# Reading an antibody interface on a mucin-like VWFC domain

The target is the VWFC domain of rat intestinal mucin-like protein: CGCVGPDNVPREFGEHFEFDCKDCVCLEGGSGIVCQPKKCARGNLTTCEEDGTYLVVEADPDDKCCNTTSCK

The starting binder is an antibody Fv: VH: EVQLVQSGAEVKKPGASVKVSCKASGYTFKPYAIHWVRQAPGQGLEWIGYIDPFSGKPTYRRKFQGRVTMTADTSTSTVYMELSSLRSEDTAVYYCARPDYIEGFEVGGVYWGQGTLVTVSS VL: DVQVTQSPSSLSASVGDRVTITCRSSQSLLMSNGVNALSWYLHKPGKAPQLLIYEASNRLSGVPDRFSGSGSGTDFTLTISSLQPEDFATYYCQQSYGVTETFGQGTKVEIK

In silico complex, binder last:
Amino acid sequence: CGCVGPDNVPREFGEHFEFDCKDCVCLEGGSGIVCQPKKCARGNLTTCEEDGTYLVVEADPDDKCCNTTSCK
Amino acid sequence: EVQLVQSGAEVKKPGASVKVSCKASGYTFKPYAIHWVRQAPGQGLEWIGYIDPFSGKPTYRRKFQGRVTMTADTSTSTVYMELSSLRSEDTAVYYCARPDYIEGFEVGGVYWGQGTLVTVSS
Amino acid sequence: DVQVTQSPSSLSASVGDRVTITCRSSQSLLMSNGVNALSWYLHKPGKAPQLLIYEASNRLSGVPDRFSGSGSGTDFTLTISSLQPEDFATYYCQQSYGVTETFGQGTKVEIK
Repeated sequence: CGCVGPDNVPREFGEHFEFDCKDCVCLEGGSGIVCQPKKCARGNLTTCEEDGTYLVVEADPDDKCCNTTSCK
Repeated sequence: EVQLVQSGAEVKKPGASVKVSCKASGYTFKPYAIHWVRQAPGQGLEWIGYIDPFSGKPTYRRKFQGRVTMTADTSTSTVYMELSSLRSEDTAVYYCARPDYIEGFEVGGVYWGQGTLVTVSS
Repeated sequence: DVQVTQSPSSLSASVGDRVTITCRSSQSLLMSNGVNALSWYLHKPGKAPQLLIYEASNRLSGVPDRFSGSGSGTDFTLTISSLQPEDFATYYCQQSYGVTETFGQGTKVEIK
């Protein structure tokens, strides 16, 4: 058997999947589906150290759930 | 009772490879990642990567990319970590570890294997 | 990679002392759900590491209440309110915010 998550897609026990920018796993034993915020491959700058630059936050072209940050 | 039992100590020469096993028991194997962490003599803990036993997909720290291979055998509930092109600085105790899910959150490093000493010497 | 740095690198203390160890991250560890992805571990030679605190402030079941964690964002603290003989060990913070995880360099707590 398995789980049926919020997307109504059947999942096998142990299966990891992404839903609504969360990393989810199907657990047996009554725990069901457990989700956490998706981890993103790129770091998040919060400030810019160089004078005359400013923080730019853009969507990650490789992952709609994540942002990239840079100083321009 | 959740247990992670690792293979025995290894002595290797530089340039060789080592494959350390981690046999899981006492729980349903597939839902839980297996992480690998090492400690070289006189050094701190160093995270190497993890493998998802359901998919067989690993994630490695960049430092080890290209030298480390993790695999899972679901029929034996065993994870393997192979490290190639060994150097003297790879001498360390290698640990496997499993997270848990507590109140709906993944919590890392709850269960640990006993450790495997890998010695790399000429 | 997200880096975490501990302070001090080592300290000497007596049984009964209050011990404070800090961990600073190169970027915020606060996730979108309000949880900080920071853990504290205890490690003794010849034994596997032992998780003490997860999500910055939650004690794992079975961990004595003399251990407490605090902090958010980039600055975190582990406190041992009254040091016991079994607490002489090396302590590590670990971030799990990123796709790859990292440990701090460790803080060795030695008997004075």

The site runs from target E12 through H16, across V25, L27 and E28, and along the V34 to P37 strand into the K38 to N44 loop. The heavy chain covers the part up to target Q36, and the light chain takes over at target P37. Numbering is sequential along each chain and follows no antibody scheme.

Nothing here is measured in a lab: the structures are predicted, and each effect is judged by a computed score for the interface. Every mutant is built on, and compared with, the best design so far, called the current lead.

## The light chain at the target's K38 to N44 loop

Light-chain S32V+G98E leaves predicted binding about the same. The valine rests on target P37, which the serine only grazed. The glutamate lies against target A41, R42 and G43 and hydrogen bonds to the backbone of the last two. Meanwhile light-chain Y97 loses its hydrogen bond to target N44, and heavy-chain R62 comes near the like-charged target R42. Gains and losses may cancel, and neither edit is kept.

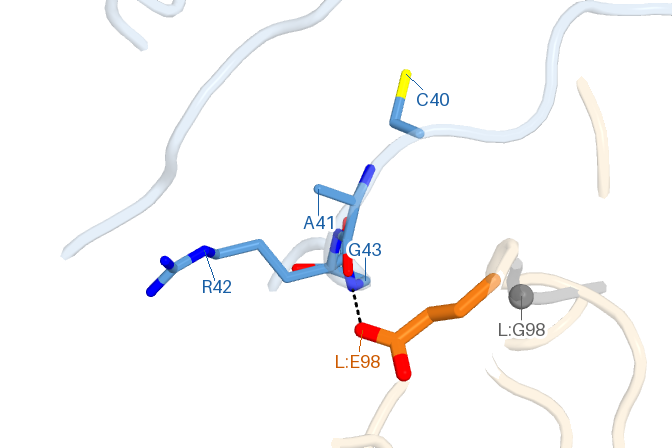
Light-chain G98E, with the old residue in gray, the new one in orange and target C40, A41, R42 and G43 in blue. Throughout, dashed lines are the polar contacts of just the one model drawn; the text counts only contacts that most of the models share.

Light-chain Q27Y+V99W is predicted to bind far worse. In the starting design, light-chain Q27 touches target G43 and hydrogen bonds to the backbone of target N44, while light-chain V99 sits against target K39 and A41. The mutant cannot be placed reliably, so its contacts are unknown. Large aromatic rings may not fit here, but either edit could be responsible, and both are dropped.

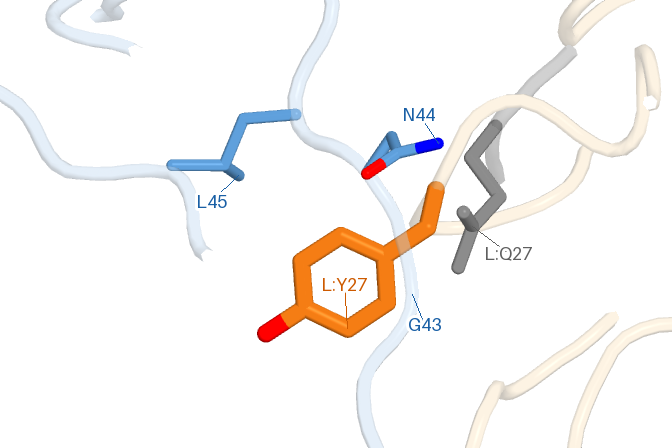
Light-chain Q27Y beside target G43, N44 and L45.

## CDR-H1 and the margins of the interface

Heavy-chain P31V is predicted to boost binding. Proline contacts target G14 and L27, whereas valine contacts target F13 and G14. A branched nonpolar side chain plausibly suits the phenylalanine, and removing proline may also relax the loop. The gain comes despite a lost salt bridge between light-chain E101 and target K39. This mutant becomes the current lead.

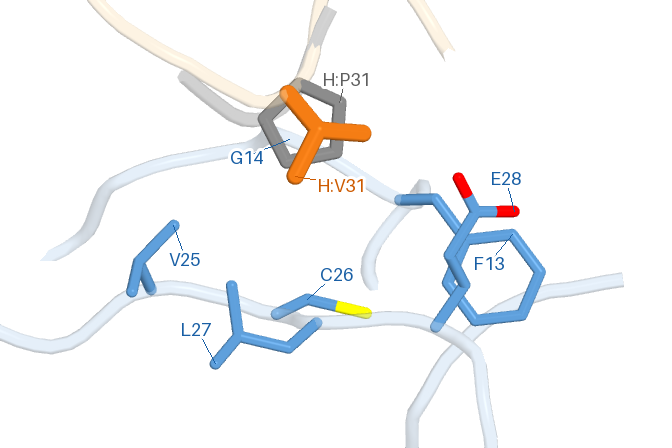
Heavy-chain P31V among target F13, G14, L27 and E28.

With light-chain G34E, the score is essentially level. Neither glycine nor glutamate makes lasting contact with the target from this CDR-L1 position, so the new charge has no evident partner. The current lead stands.

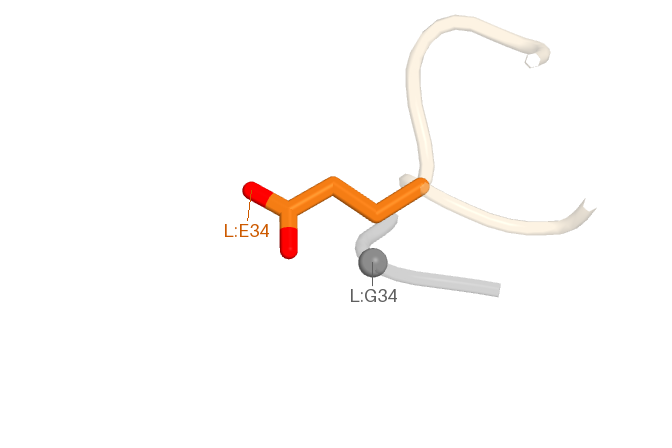
Light-chain G34E, with no target residue near enough to draw.

Heavy-chain F105R + light-chain S32G is predicted to bind about as well as the current lead. Before and after the edits, the heavy-chain position only brushes target Q36, and the light-chain position only brushes target P37. The pair is set aside.

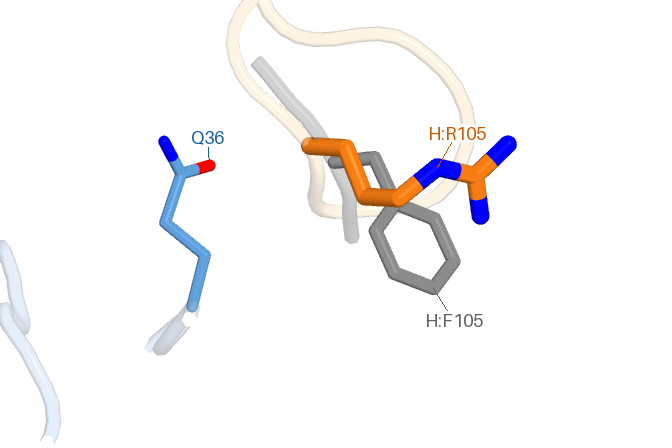
Heavy-chain F105R near target Q36.

Heavy-chain T28N makes no clear difference to predicted binding. Asparagine, like threonine, lies against target E28 and hydrogen bonds to it. One small polar donor appears to stand in for another, and threonine stays.

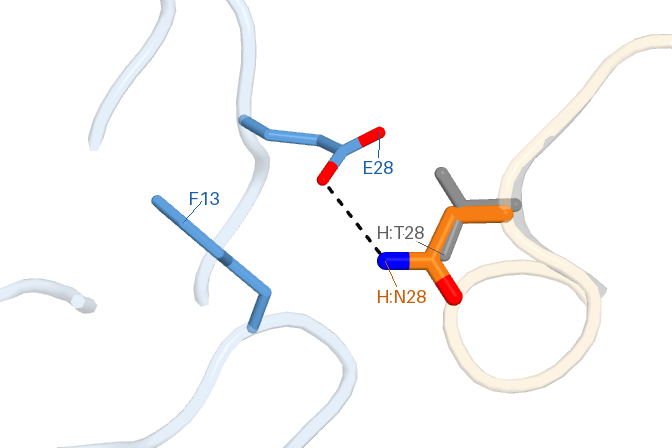
Heavy-chain T28N with target F13 and E28.

## CDR-L3 and the surrounding loops

Light-chain G34E+G98T is slightly superior by the score. The glutamate again finds no steady partner, but the threonine reaches target R42, where glycine only skimmed target K39. Next door, light-chain V99 gains a backbone-to-backbone hydrogen bond with target C40, and light-chain E101 recovers its salt bridge to target K39. Since G34E alone is neutral on the same background, G98T is the likelier cause, perhaps by settling CDR-L3 against the target loop. Both edits enter the current lead.

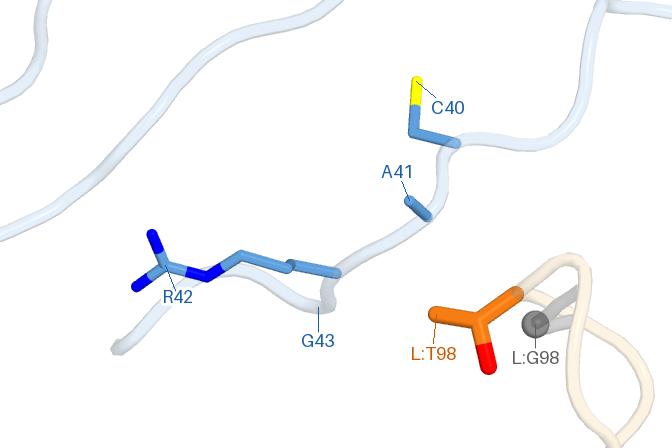
Light-chain G98T facing target C40, A41, R42 and G43.

For heavy-chain A33Y + light-chain S96D, predicted binding is slightly stronger. Tyrosine meets target H16 from a position where alanine had no steady contact, and heavy-chain Y101 gains a hydrogen bond to that histidine. Aspartate keeps the serine's backbone hydrogen bond to target K39 and adds a salt bridge, while light-chain E101 loses its own. The lysine thus trades one acidic partner for another. Both edits are carried forward, though their contributions cannot be separated.

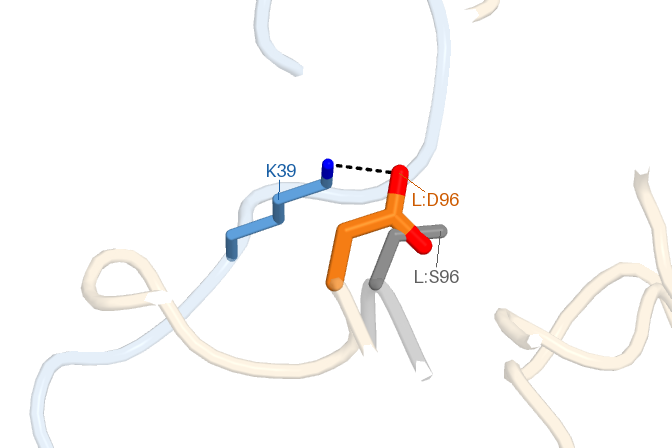
Light-chain S96D next to target K39.

Light-chain V35Y scores on a par with the current lead. Neither the valine nor the larger tyrosine holds any consistent contact with the target. Elsewhere, light-chain M31 gains contact with target P37, and heavy-chain K30 loses a salt bridge to target E12. The edit is not retained.

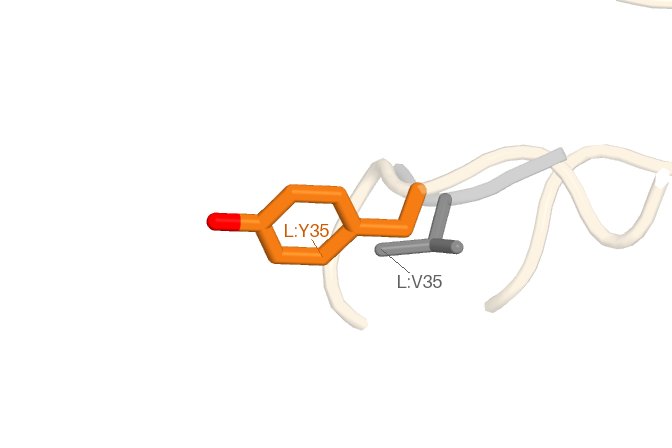
Light-chain V35Y, with no target residue within drawing range.

## The heavy-chain loops from target F13 to Q36

Heavy-chain V31A+F105K has little net effect on predicted binding. Alanine gives up the valine's packing against target F13 and G14, and lysine only grazes target Q36, against which the phenylalanine now rests. Either these contacts matter little or one edit offsets the other. The current lead is unchanged.

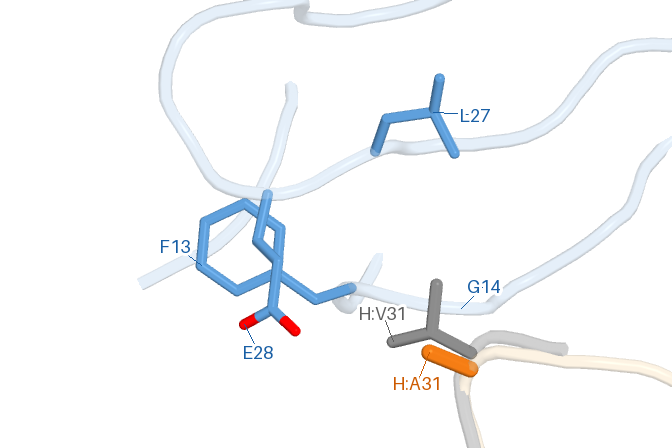
Heavy-chain V31A with target F13, G14, L27 and E28.

Heavy-chain F105R, this time alone, is predicted to bind better and becomes the current lead. Arginine makes less contact with target Q36 than phenylalanine does, while light-chain M31 comes to rest on target P37. These contacts do not readily explain the gain. The earlier neutral mutant with F105R also carried light-chain S32G and had a different background, and either could account for the difference.

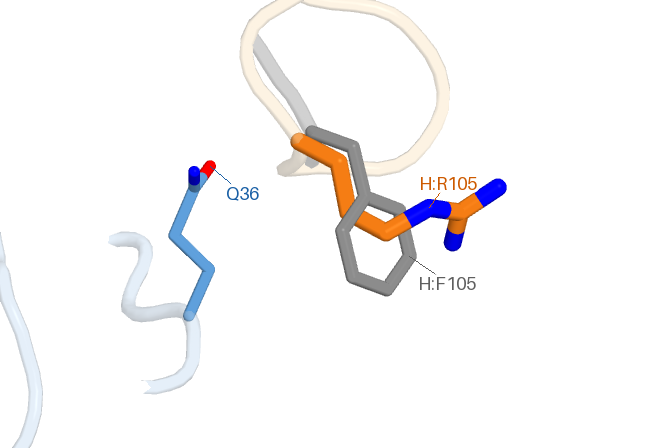
Heavy-chain F105R alongside target Q36.

After heavy-chain Y33M, predicted binding holds steady. Methionine preserves the packing against target H16 but lacks the tyrosine's hydrogen bond to it, which suggests that this bond is dispensable. Tyrosine remains.

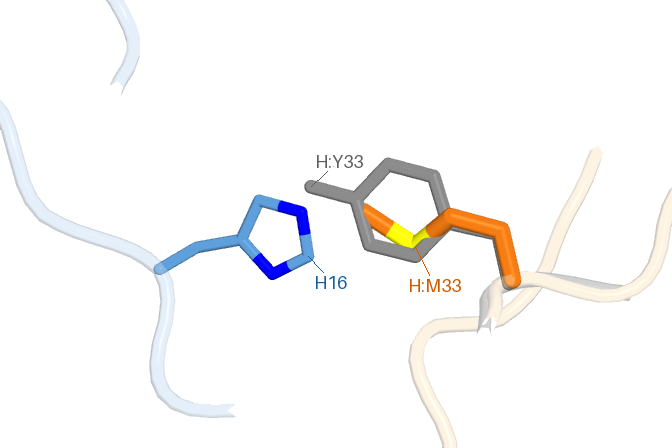
Heavy-chain Y33M at target H16.

Heavy-chain T28R is neither superior nor inferior by the score. Arginine replaces the hydrogen bond to target E28 with a salt bridge and also reaches target F13. However, heavy-chain V31 loses touch with target E28, and heavy-chain Y101 loses its hydrogen bond to target H16. Those losses, or the cost of stripping water from two charges, may absorb any benefit. Threonine is kept.

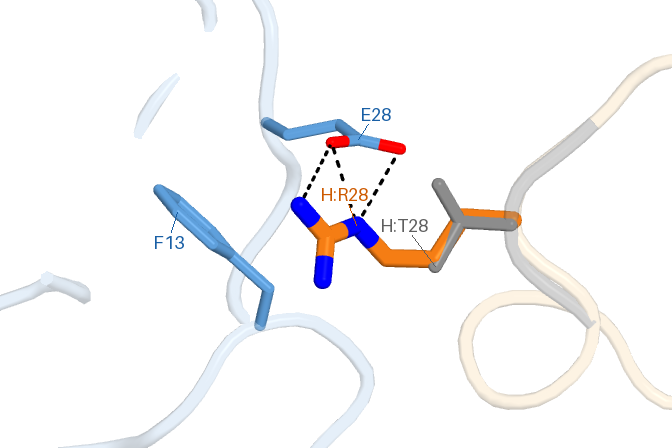
Heavy-chain T28R beside target F13 and E28.

## Around target H16, R42 and Q36

Heavy-chain D52Q + light-chain T98E is predicted to diminish binding. Glutamine packs against and hydrogen bonds to target H16, which aspartate hardly reached, and glutamate contacts target R42 as threonine did. Yet heavy-chain Y33 loses its hydrogen bond to target H16, and heavy-chain V31 loses contact with target F13 and E28. The glutamine may displace CDR-H1, or glutamate may suit CDR-L3 less well than threonine. This mutant cannot distinguish the two, and it is discarded.

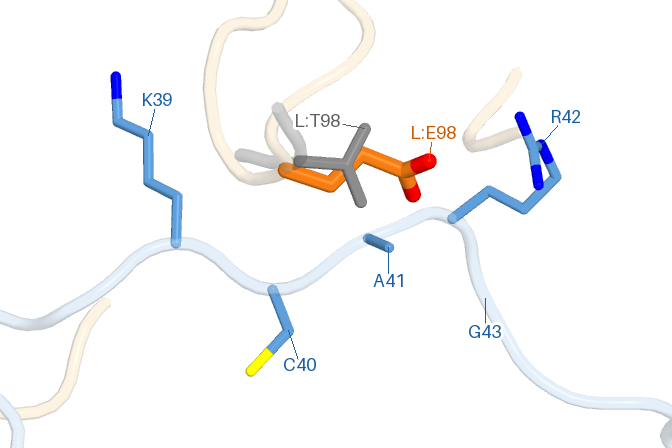
Light-chain T98E along target K39 through G43.

Heavy-chain R105L gives much the same predicted binding as the current lead. Arginine only skims target Q36, and leucine only skims target C35 and Q36. Because an uncharged residue does about as well, positive charge is unlikely to explain the earlier gain here. Arginine stays.

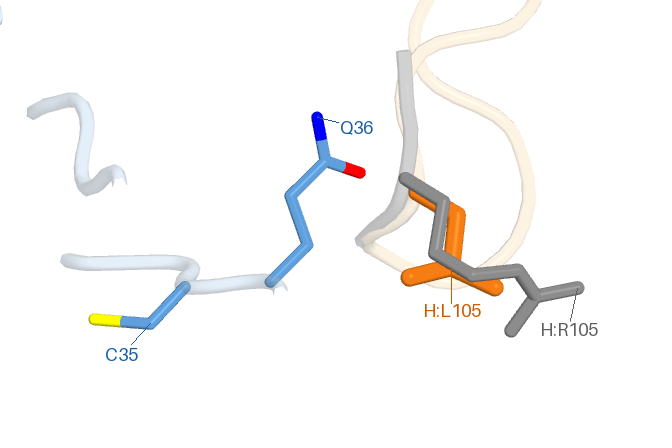
Heavy-chain R105L near target C35 and Q36.

## The whole interface

The best design carries heavy-chain P31V+A33Y+F105R and light-chain G34E+S96D+G98T: VH: EVQLVQSGAEVKKPGASVKVSCKASGYTFKVYYIHWVRQAPGQGLEWIGYIDPFSGKPTYRRKFQGRVTMTADTSTSTVYMELSSLRSEDTAVYYCARPDYIEGREVGGVYWGQGTLVTVSS VL: DVQVTQSPSSLSASVGDRVTITCRSSQSLLMSNEVNALSWYLHKPGKAPQLLIYEASNRLSGVPDRFSGSGSGTDFTLTISSLQPEDFATYYCQQDYTVTETFGQGTKVEIK

It is far superior to the starting design by the score, although its interface is modelled with only moderate confidence.

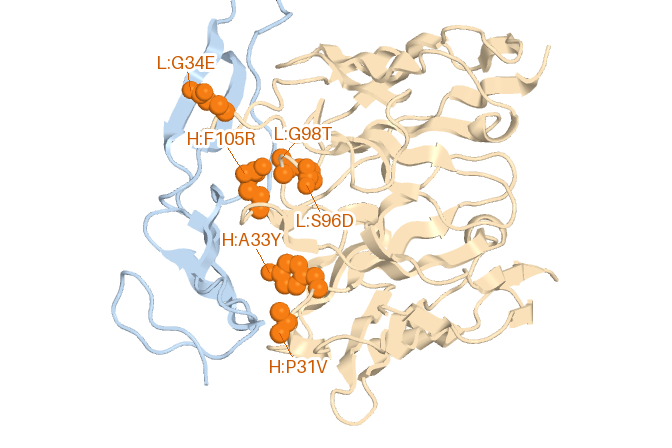
The final complex, with the target in pale blue, the binder in pale orange and side chains that differ from the start as orange spheres.

On the heavy chain, the predictions favor nonpolar packing edged by polar partners. Heavy-chain F54 covers target E12, G14 and E15, and heavy-chain Y101 covers target V25 and L27, though neither is tested by an edit. Valine is preferred to proline at heavy-chain 31, beside target F13. Tyrosine or methionine serves at heavy-chain 33, against target H16. Heavy-chain 28 accepts threonine, asparagine or arginine as a partner for target E28. At heavy-chain 105, arginine is preferred to phenylalanine in the final background, and leucine does about as well.

On the light chain, the predictions favor a close fit to the target loop, supported by backbone hydrogen bonds. The best-scoring arrangement has light-chain D96 paired with target K39, light-chain T98 against target R42, light-chain V99 along target K39 to A41, and light-chain Q27 bonded to the backbone of target N44. Edits at light-chain 34 and 35, which lack steady contacts, offer little alone. The combinations to avoid are heavy-chain D52Q + light-chain T98E and, above all, the bulky aromatic pair light-chain Q27Y+V99W.